Student: What is the target, and where does the binder sit?

Tutor: It is a bacterial protein containing a HicB-like antitoxin domain. The site spans strands and a helical surface that mix acidic and hydrophobic side chains, along with nearby loops. All structures and binding changes here are computed, and none is confirmed by measurement.

Student: The target sequence is: MAIILKERATALTAIVEPSDGKYVIVCPELDLAAEGDTLEAAFEDLIEMAIDYAEQYMEEYDRFSQSPNRAAHAPFIQAIHAMGSKEHVKTLFT

The starting minibinder, 76 residues long, is: ERFELAAEKGDFKIYRKGNKKLIVVRRKDENGDIWLSFVVRQREDGVVSQFAISFKLGDLEKVMREAVRRFEEKIQ

Co-folded model of the target and the binder:
């Protein structure tokens, strides 16, 4: 099934940068970013943000998936939506 | 009180105003058109509200008004 193969094609990136006693973390594949006092806090916020984004995307799937700047997000969104927990969603990030 | 820049990396900017965050990203699509992507996120009393919207760069005032309008609808 194409779904199983998409798990490898949907690997997400979390790029971390320390800044003034805080951490900035970005996910360029989904155009998301978060910040926090610790790396763990920033990453947790990014994961929650990604889950919430996937929910919105799925609610308006035709609009988001046809938008030129967001169409490429769709495989990642489907993978996130299929996961049952934050812990499973974290496994999509490298 | 107003949104102040809280963090940035490359084309990503995070602005904060109290319990609200505004993430702004500048992206180029495959046709070479430039987009501003916004995510607005608020945590109040343990409840998180989040909204994402994008506009093609060209009418910045229109983009800003629409982003605010949609965010306010989401947190109502």

The first trial changes binder Lys21 to Tyr. This strand 3 lysine forms salt bridges with target Glu35 and Asp45. Does that affect binding?

Tutor: It seems to: predicted binding weakens, so the starting design remains the current lead. The variant cannot be placed reliably on the target, leaving it unclear whether the lost charge or the bulky ring is responsible.

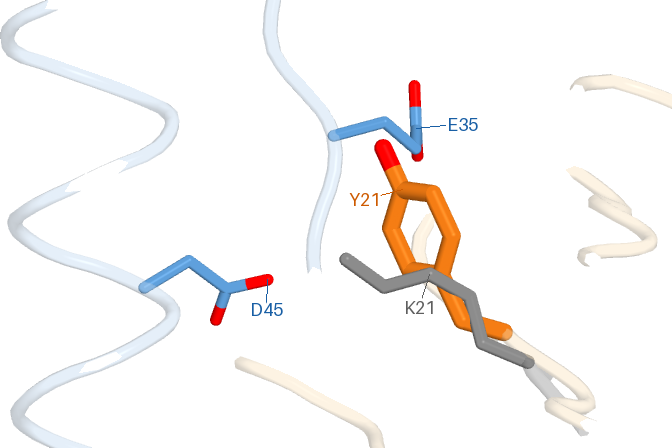
Binder Lys21 to Tyr, laid onto the earlier pose near target Glu35 and Asp45, with the old side chain gray, the new one orange and target residues blue. Throughout, dashed lines are the polar contacts of just the one model drawn; some don't hold up in repeat predictions, and the text doesn't count them.

Student: Binder Ala7, on strand 1, rests against target Glu35. Estimate whether Ala7 to Trp improves, impairs or maintains binding.

Tutor: It is predicted to improve binding greatly, and this becomes the current lead. Trp7 lies against target Glu17, Val24 and Val26. Its broad ring probably covers a hydrophobic patch that alanine cannot reach.

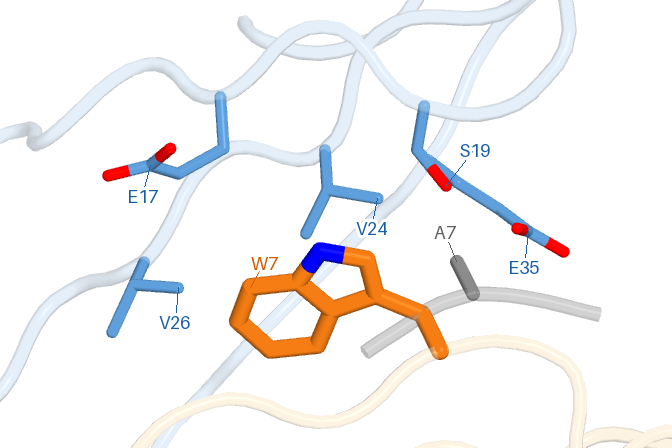
Binder Ala7 to Trp, with target Glu17, Val24, Val26 and Glu35.

Student: Binder Arg41 pairs with target Asp45, Glu48 and Asp52, while binder Ala52 touches target Tyr53, Gln56 and Phe64. Is Arg41 to Phe with Ala52 to Tyr deleterious?

Tutor: Yes, severely so in the prediction, and neither is kept. No dependable complex emerges. Removing a charge from an acidic cluster could hurt, as could crowding alanine's space, but the effects cannot be separated.

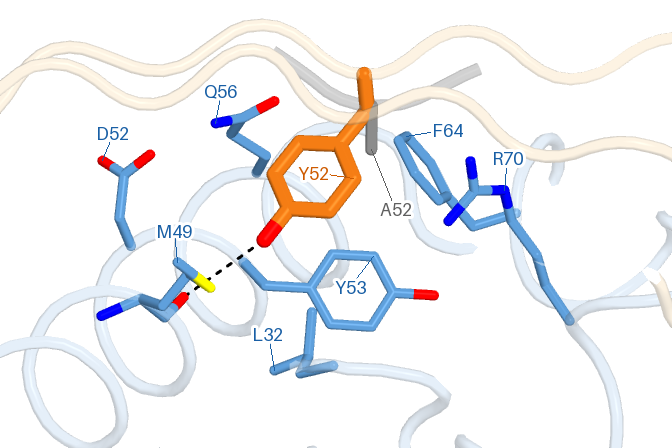
Binder Ala52 to Tyr, with target Tyr53, Gln56 and Phe64.

Student: Binder Gln50, on strand 5, hydrogen bonds to the backbone of target Met49 and touches target Asp52. Does Gln50 to Met make a better or a worse binder?

Tutor: A worse one, as modelled, so glutamine stays. Methionine adds contacts with target Tyr53 and Gln56, but its side chain cannot donate that hydrogen bond, which may matter more than extra packing.

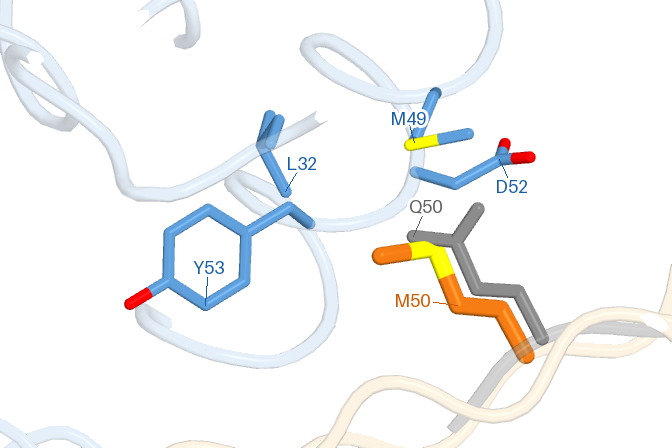
Binder Gln50 to Met, with target Met49, Asp52 and Tyr53.

Student: Binder Ser37 hydrogen bonds to target Asn69, and binder Val48 grazes target Asp52. Does Ser37 to Gln with Val48 to Tyr make the binder stick better?

Tutor: No, predicted binding is much worse, and both are dropped. Each side chain grows, so crowding is plausible, but there is no trustworthy pose to implicate either.

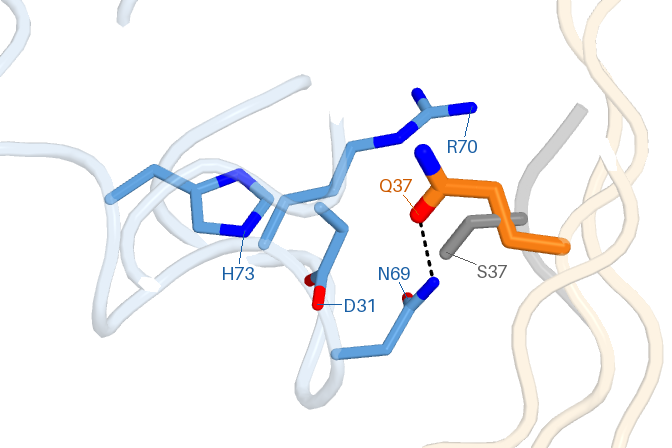
Binder Ser37 to Gln, with target Asp31, Asn69 and Arg70.

Student: Binder Phe51, on strand 5, only brushes target Gln56. Tell me whether Phe51 to Tyr affects binding.

Tutor: It seems to: computed binding improves, and Tyr51 joins Trp7 in the current lead. The ring now settles against Gln56, and binder Ser54 gains a hydrogen bond to target Arg70. A hydroxylated ring may suit this polar stretch of helix better.

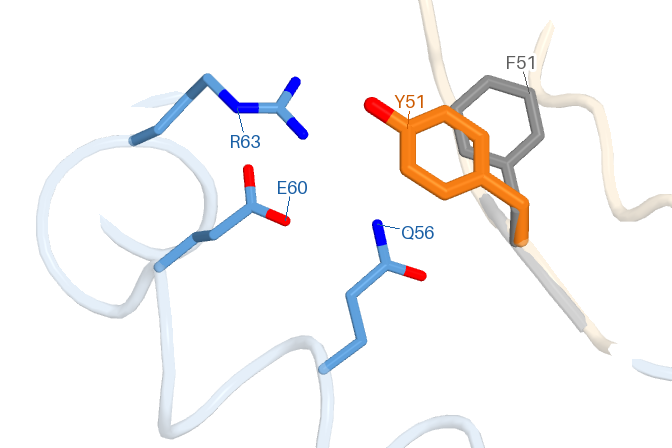
Binder Phe51 to Tyr, with target Gln56, Glu60 and Arg63.

Student: What is your estimate for binder Ser37 to Arg alone, replacing the strand 4 serine bonded to target Asn69?

Tutor: It is expected to impair binding badly, so serine stays. Arginine bonds to the backbone of target Asp31 instead, and binder Lys9, Ile23 and Arg41 each lose some packing. Despite the acid nearby, a long side chain probably fits poorly and shifts the interface.

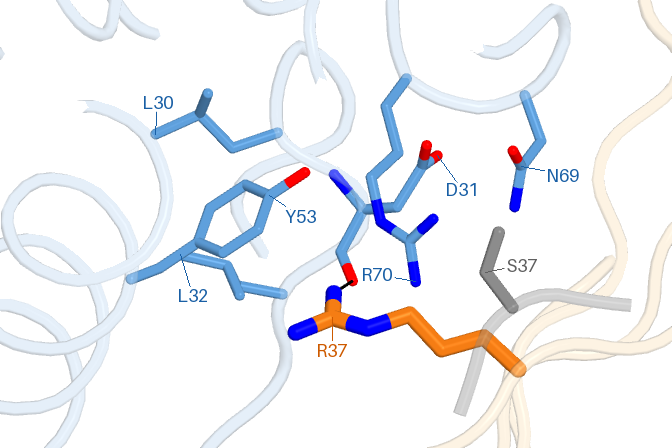
Binder Ser37 to Arg, with target Asp31, Asn69 and Arg70.

Student: Binder Phe12, on strand 2, lies against target Val26 and Asp31. Is Phe12 to Tyr deleterious?

Tutor: No, it is predicted to be neutral, and the current lead is unchanged. Tyrosine touches the same residues, suggesting that the ring does the work and the hydroxyl adds little.

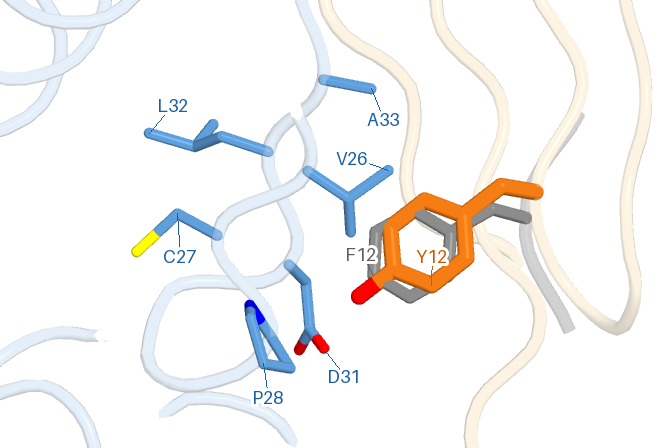
Binder Phe12 to Tyr, with target Val26, Pro28 and Asp31.

Student: Binder Lys9 forms a salt bridge with target Glu17, and binder Asp29 touches target Pro68. Is the binder better or worse with Lys9 to Gly and Asp29 to Asn?

Tutor: Much worse, by prediction, so neither carries forward. Both positions lose steady contact with the target. Glycine removes a charge pair and may loosen strand 1, though the asparagine could share the blame.

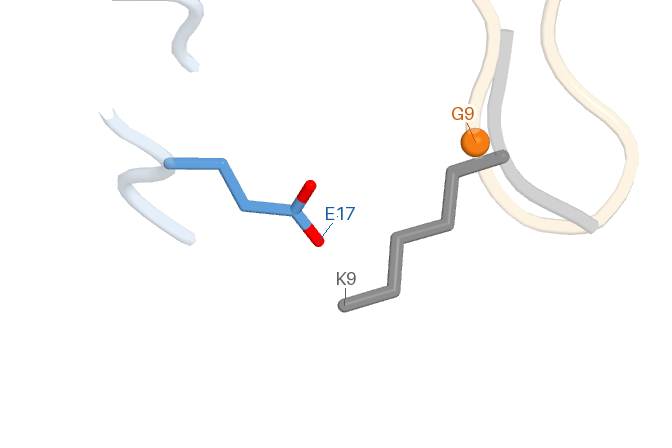
Binder Lys9 to Gly, with target Glu17.

Student: Binder Val25, on strand 3, sits against target Asp31. Does Val25 to Ala tighten binding?

Tutor: No, modelled binding gets worse, and valine stays. Alanine still touches Asp31, so the contacts do not explain the loss. Valine may fill the space better, and its branched side chain generally favors strands.

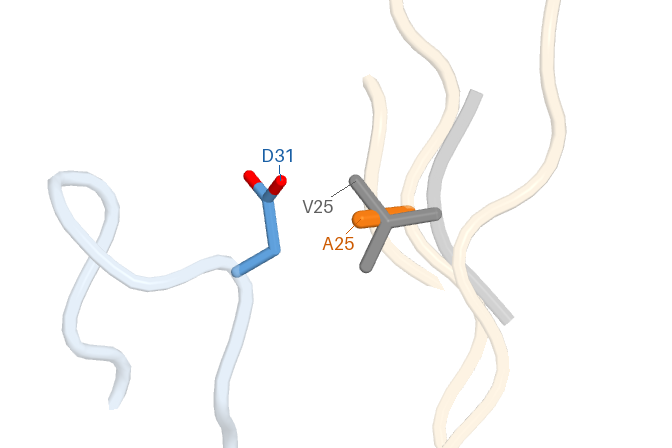
Binder Val25 to Ala, with target Asp31.

Student: Binder Trp35, on strand 4, leans on the target loop at Pro68 and Asn69. Does Trp35 to Ile affect binding?

Tutor: It appears to: predicted binding weakens, so tryptophan is retained. Isoleucine reaches both residues, but binder Ser37 and Ser54 lose their hydrogen bonds to Asn69 as nearby contacts rearrange. The flat ring may hold the loop where those serines can engage it.

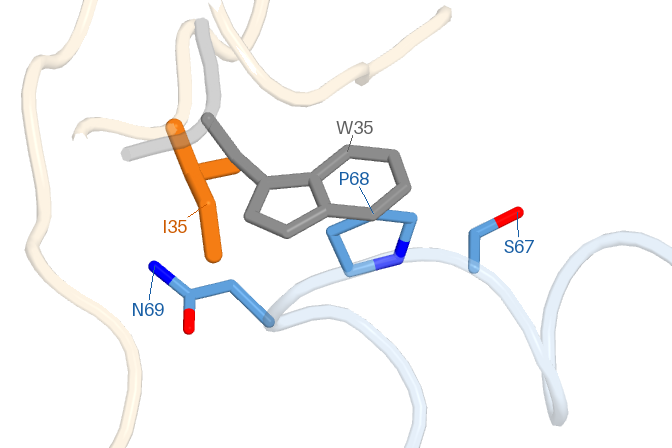
Binder Trp35 to Ile, with target Ser67, Pro68 and Asn69.

Student: Binder Trp7 covers target Glu17, Val24 and Val26, and binder Arg41 bridges target Asp45, Glu48 and Asp52. Estimate the effect of Trp7 to Phe with Arg41 to Lys.

Tutor: The pair is predicted to impair binding sharply and is discarded. No reliable binding arrangement emerges. Both substitutions look conservative, yet phenylalanine covers less surface and lysine cannot spread hydrogen bonds as widely as arginine. Either or both could account for it.

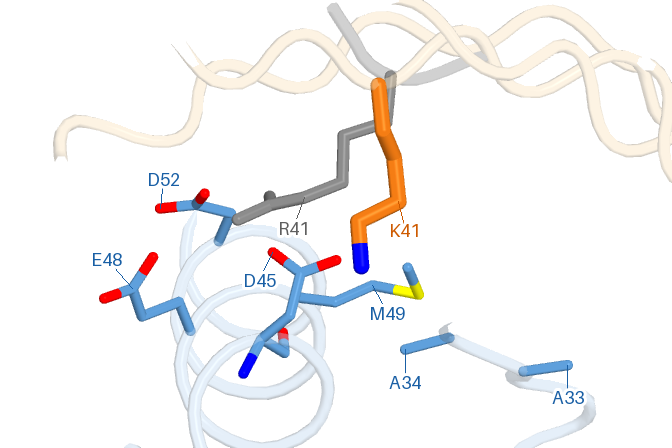
Binder Arg41 to Lys, laid onto the earlier pose, with target Asp45, Glu48, Met49 and Asp52.

Student: Binder Phe38, on strand 4, makes only glancing contact with target Arg70. Is Phe38 to Val deleterious?

Tutor: No, it is computed to be advantageous, and Val38 enters the current lead. It has a backbone hydrogen bond to Arg70. Since that bond does not use its side chain, valine may help indirectly by steadying the strand.

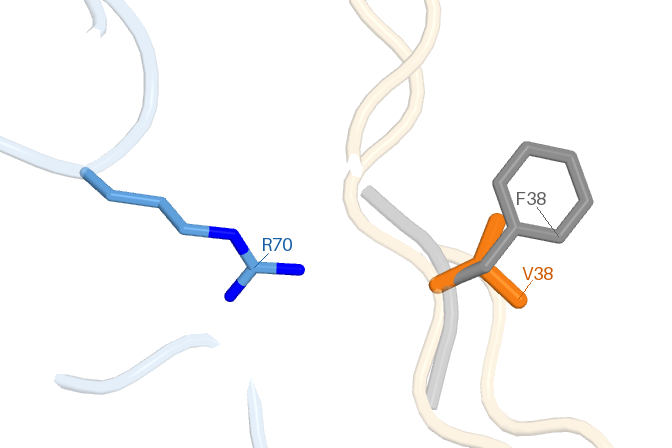
Binder Phe38 to Val, with target Arg70.

Student: Binder Phe12 now touches target Val26, Pro28 and Asp31. Does Phe12 to Trp give a better or a worse binder?

Tutor: A worse binder in the prediction, so phenylalanine stays. Tryptophan also reaches target Leu32 and Ala33, but binder Arg27 loses its packing against Asp31. With tyrosine tolerated here, the wider double ring may be what disturbs its neighbors.

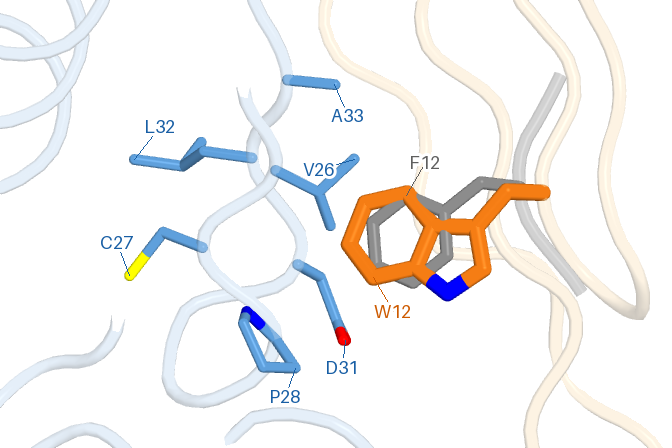
Binder Phe12 to Trp, with target Val26, Pro28, Asp31, Leu32 and Ala33.

Student: Binder Ile14 touches target Ala33, and binder Trp35 meets target Pro68 and Asn69. Does Ile14 to Met with Trp35 to His make the binder stick better?

Tutor: No, predicted binding worsens, and the current lead stands. Methionine extends to target Ala34 and Glu35, and histidine keeps its loop contacts, but binder Asp29 leaves Pro68 and binder Ser54 loses its bond to Asn69. That resembles Trp35 to Ile, although this trial isolates neither substitution.

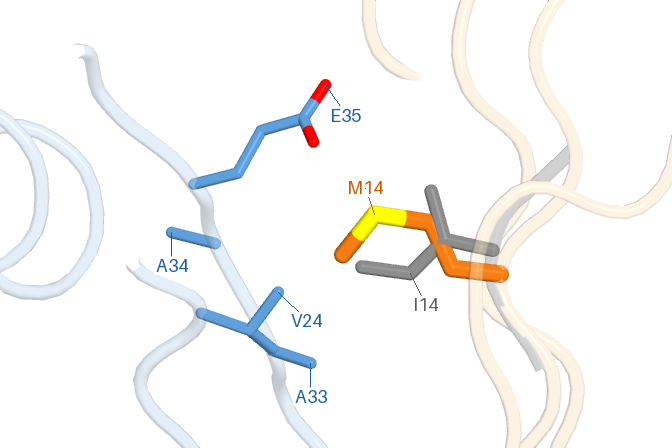
Binder Ile14 to Met, with target Ala33, Ala34 and Glu35.

Student: Binder Lys21 pairs with target Glu35, and binder Ile53, on strand 5, has a backbone hydrogen bond to target Arg70. Tell me whether Lys21 to Thr with Ile53 to Asp affects binding.

Tutor: It seems to: predicted binding improves greatly, and both are kept. Thr21 has no steady target contact, while Asp53 keeps the backbone bond and adds a salt bridge to target Arg63. Binder Ile23 gains contact with target Met49, and binder Ser37 bonds to target Asp31, though binder Val38 loses its bond to Arg70. The new charge pair is a plausible cause, but threonine may contribute too.

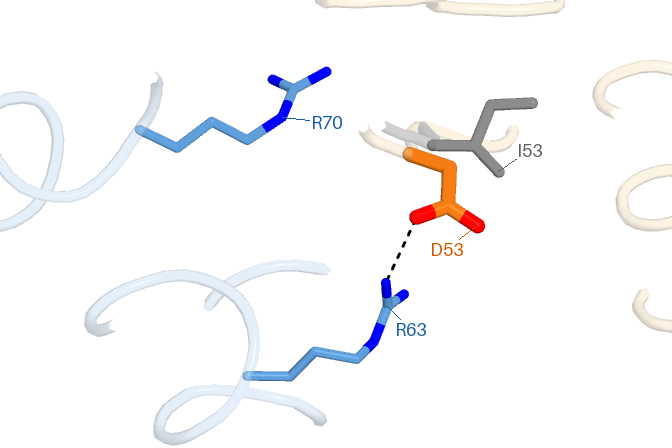
Binder Ile53 to Asp, with target Arg63 and Arg70.

Student: Which design ranks best overall?

Tutor: That one, with predicted binding far better than the start. It carries Ala7 to Trp, Lys21 to Thr, Phe38 to Val, Phe51 to Tyr and Ile53 to Asp.

Its sequence is: ERFELAWEKGDFKIYRKGNKTLIVVRRKDENGDIWLSVVVRQREDGVVSQYADSFKLGDLEKVMREAVRRFEEKIQ

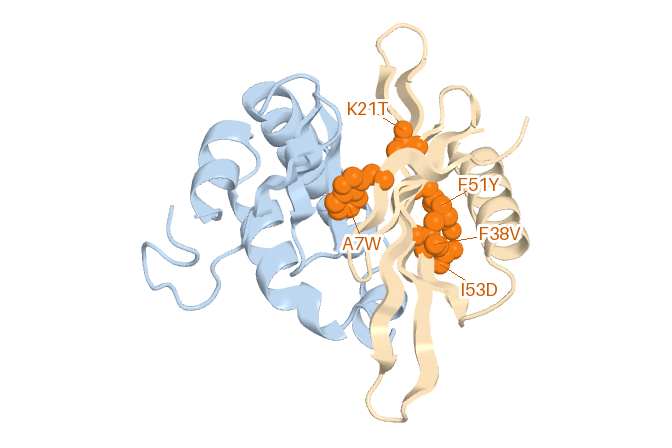
The final complex, with the target pale blue, the binder pale orange and side chains that differ from the start as orange spheres.

Student: What does this target want from a binder?

Tutor: Against the target's strands, the predictions favor binder Trp7, Val25 and a single aromatic ring at position 12. Along its helices they favor binder Gln50 and Tyr51, and by its loop, the broad Trp35, the small polar Ser37 and the branched Val38.

The favored design also matches charges. Binder Arg41 faces target Asp45, Glu48 and Asp52, binder Lys9 meets target Glu17, and binder Asp53 meets target Arg63, though the evidence for each comes from paired substitutions.

On the binder, the predictions disfavor Trp12, Tyr21, Ala25, Ile35, Arg37 and Met50. Touching more of the target is not enough: they favor side chains that fit the available space and suit the chemistry across from them.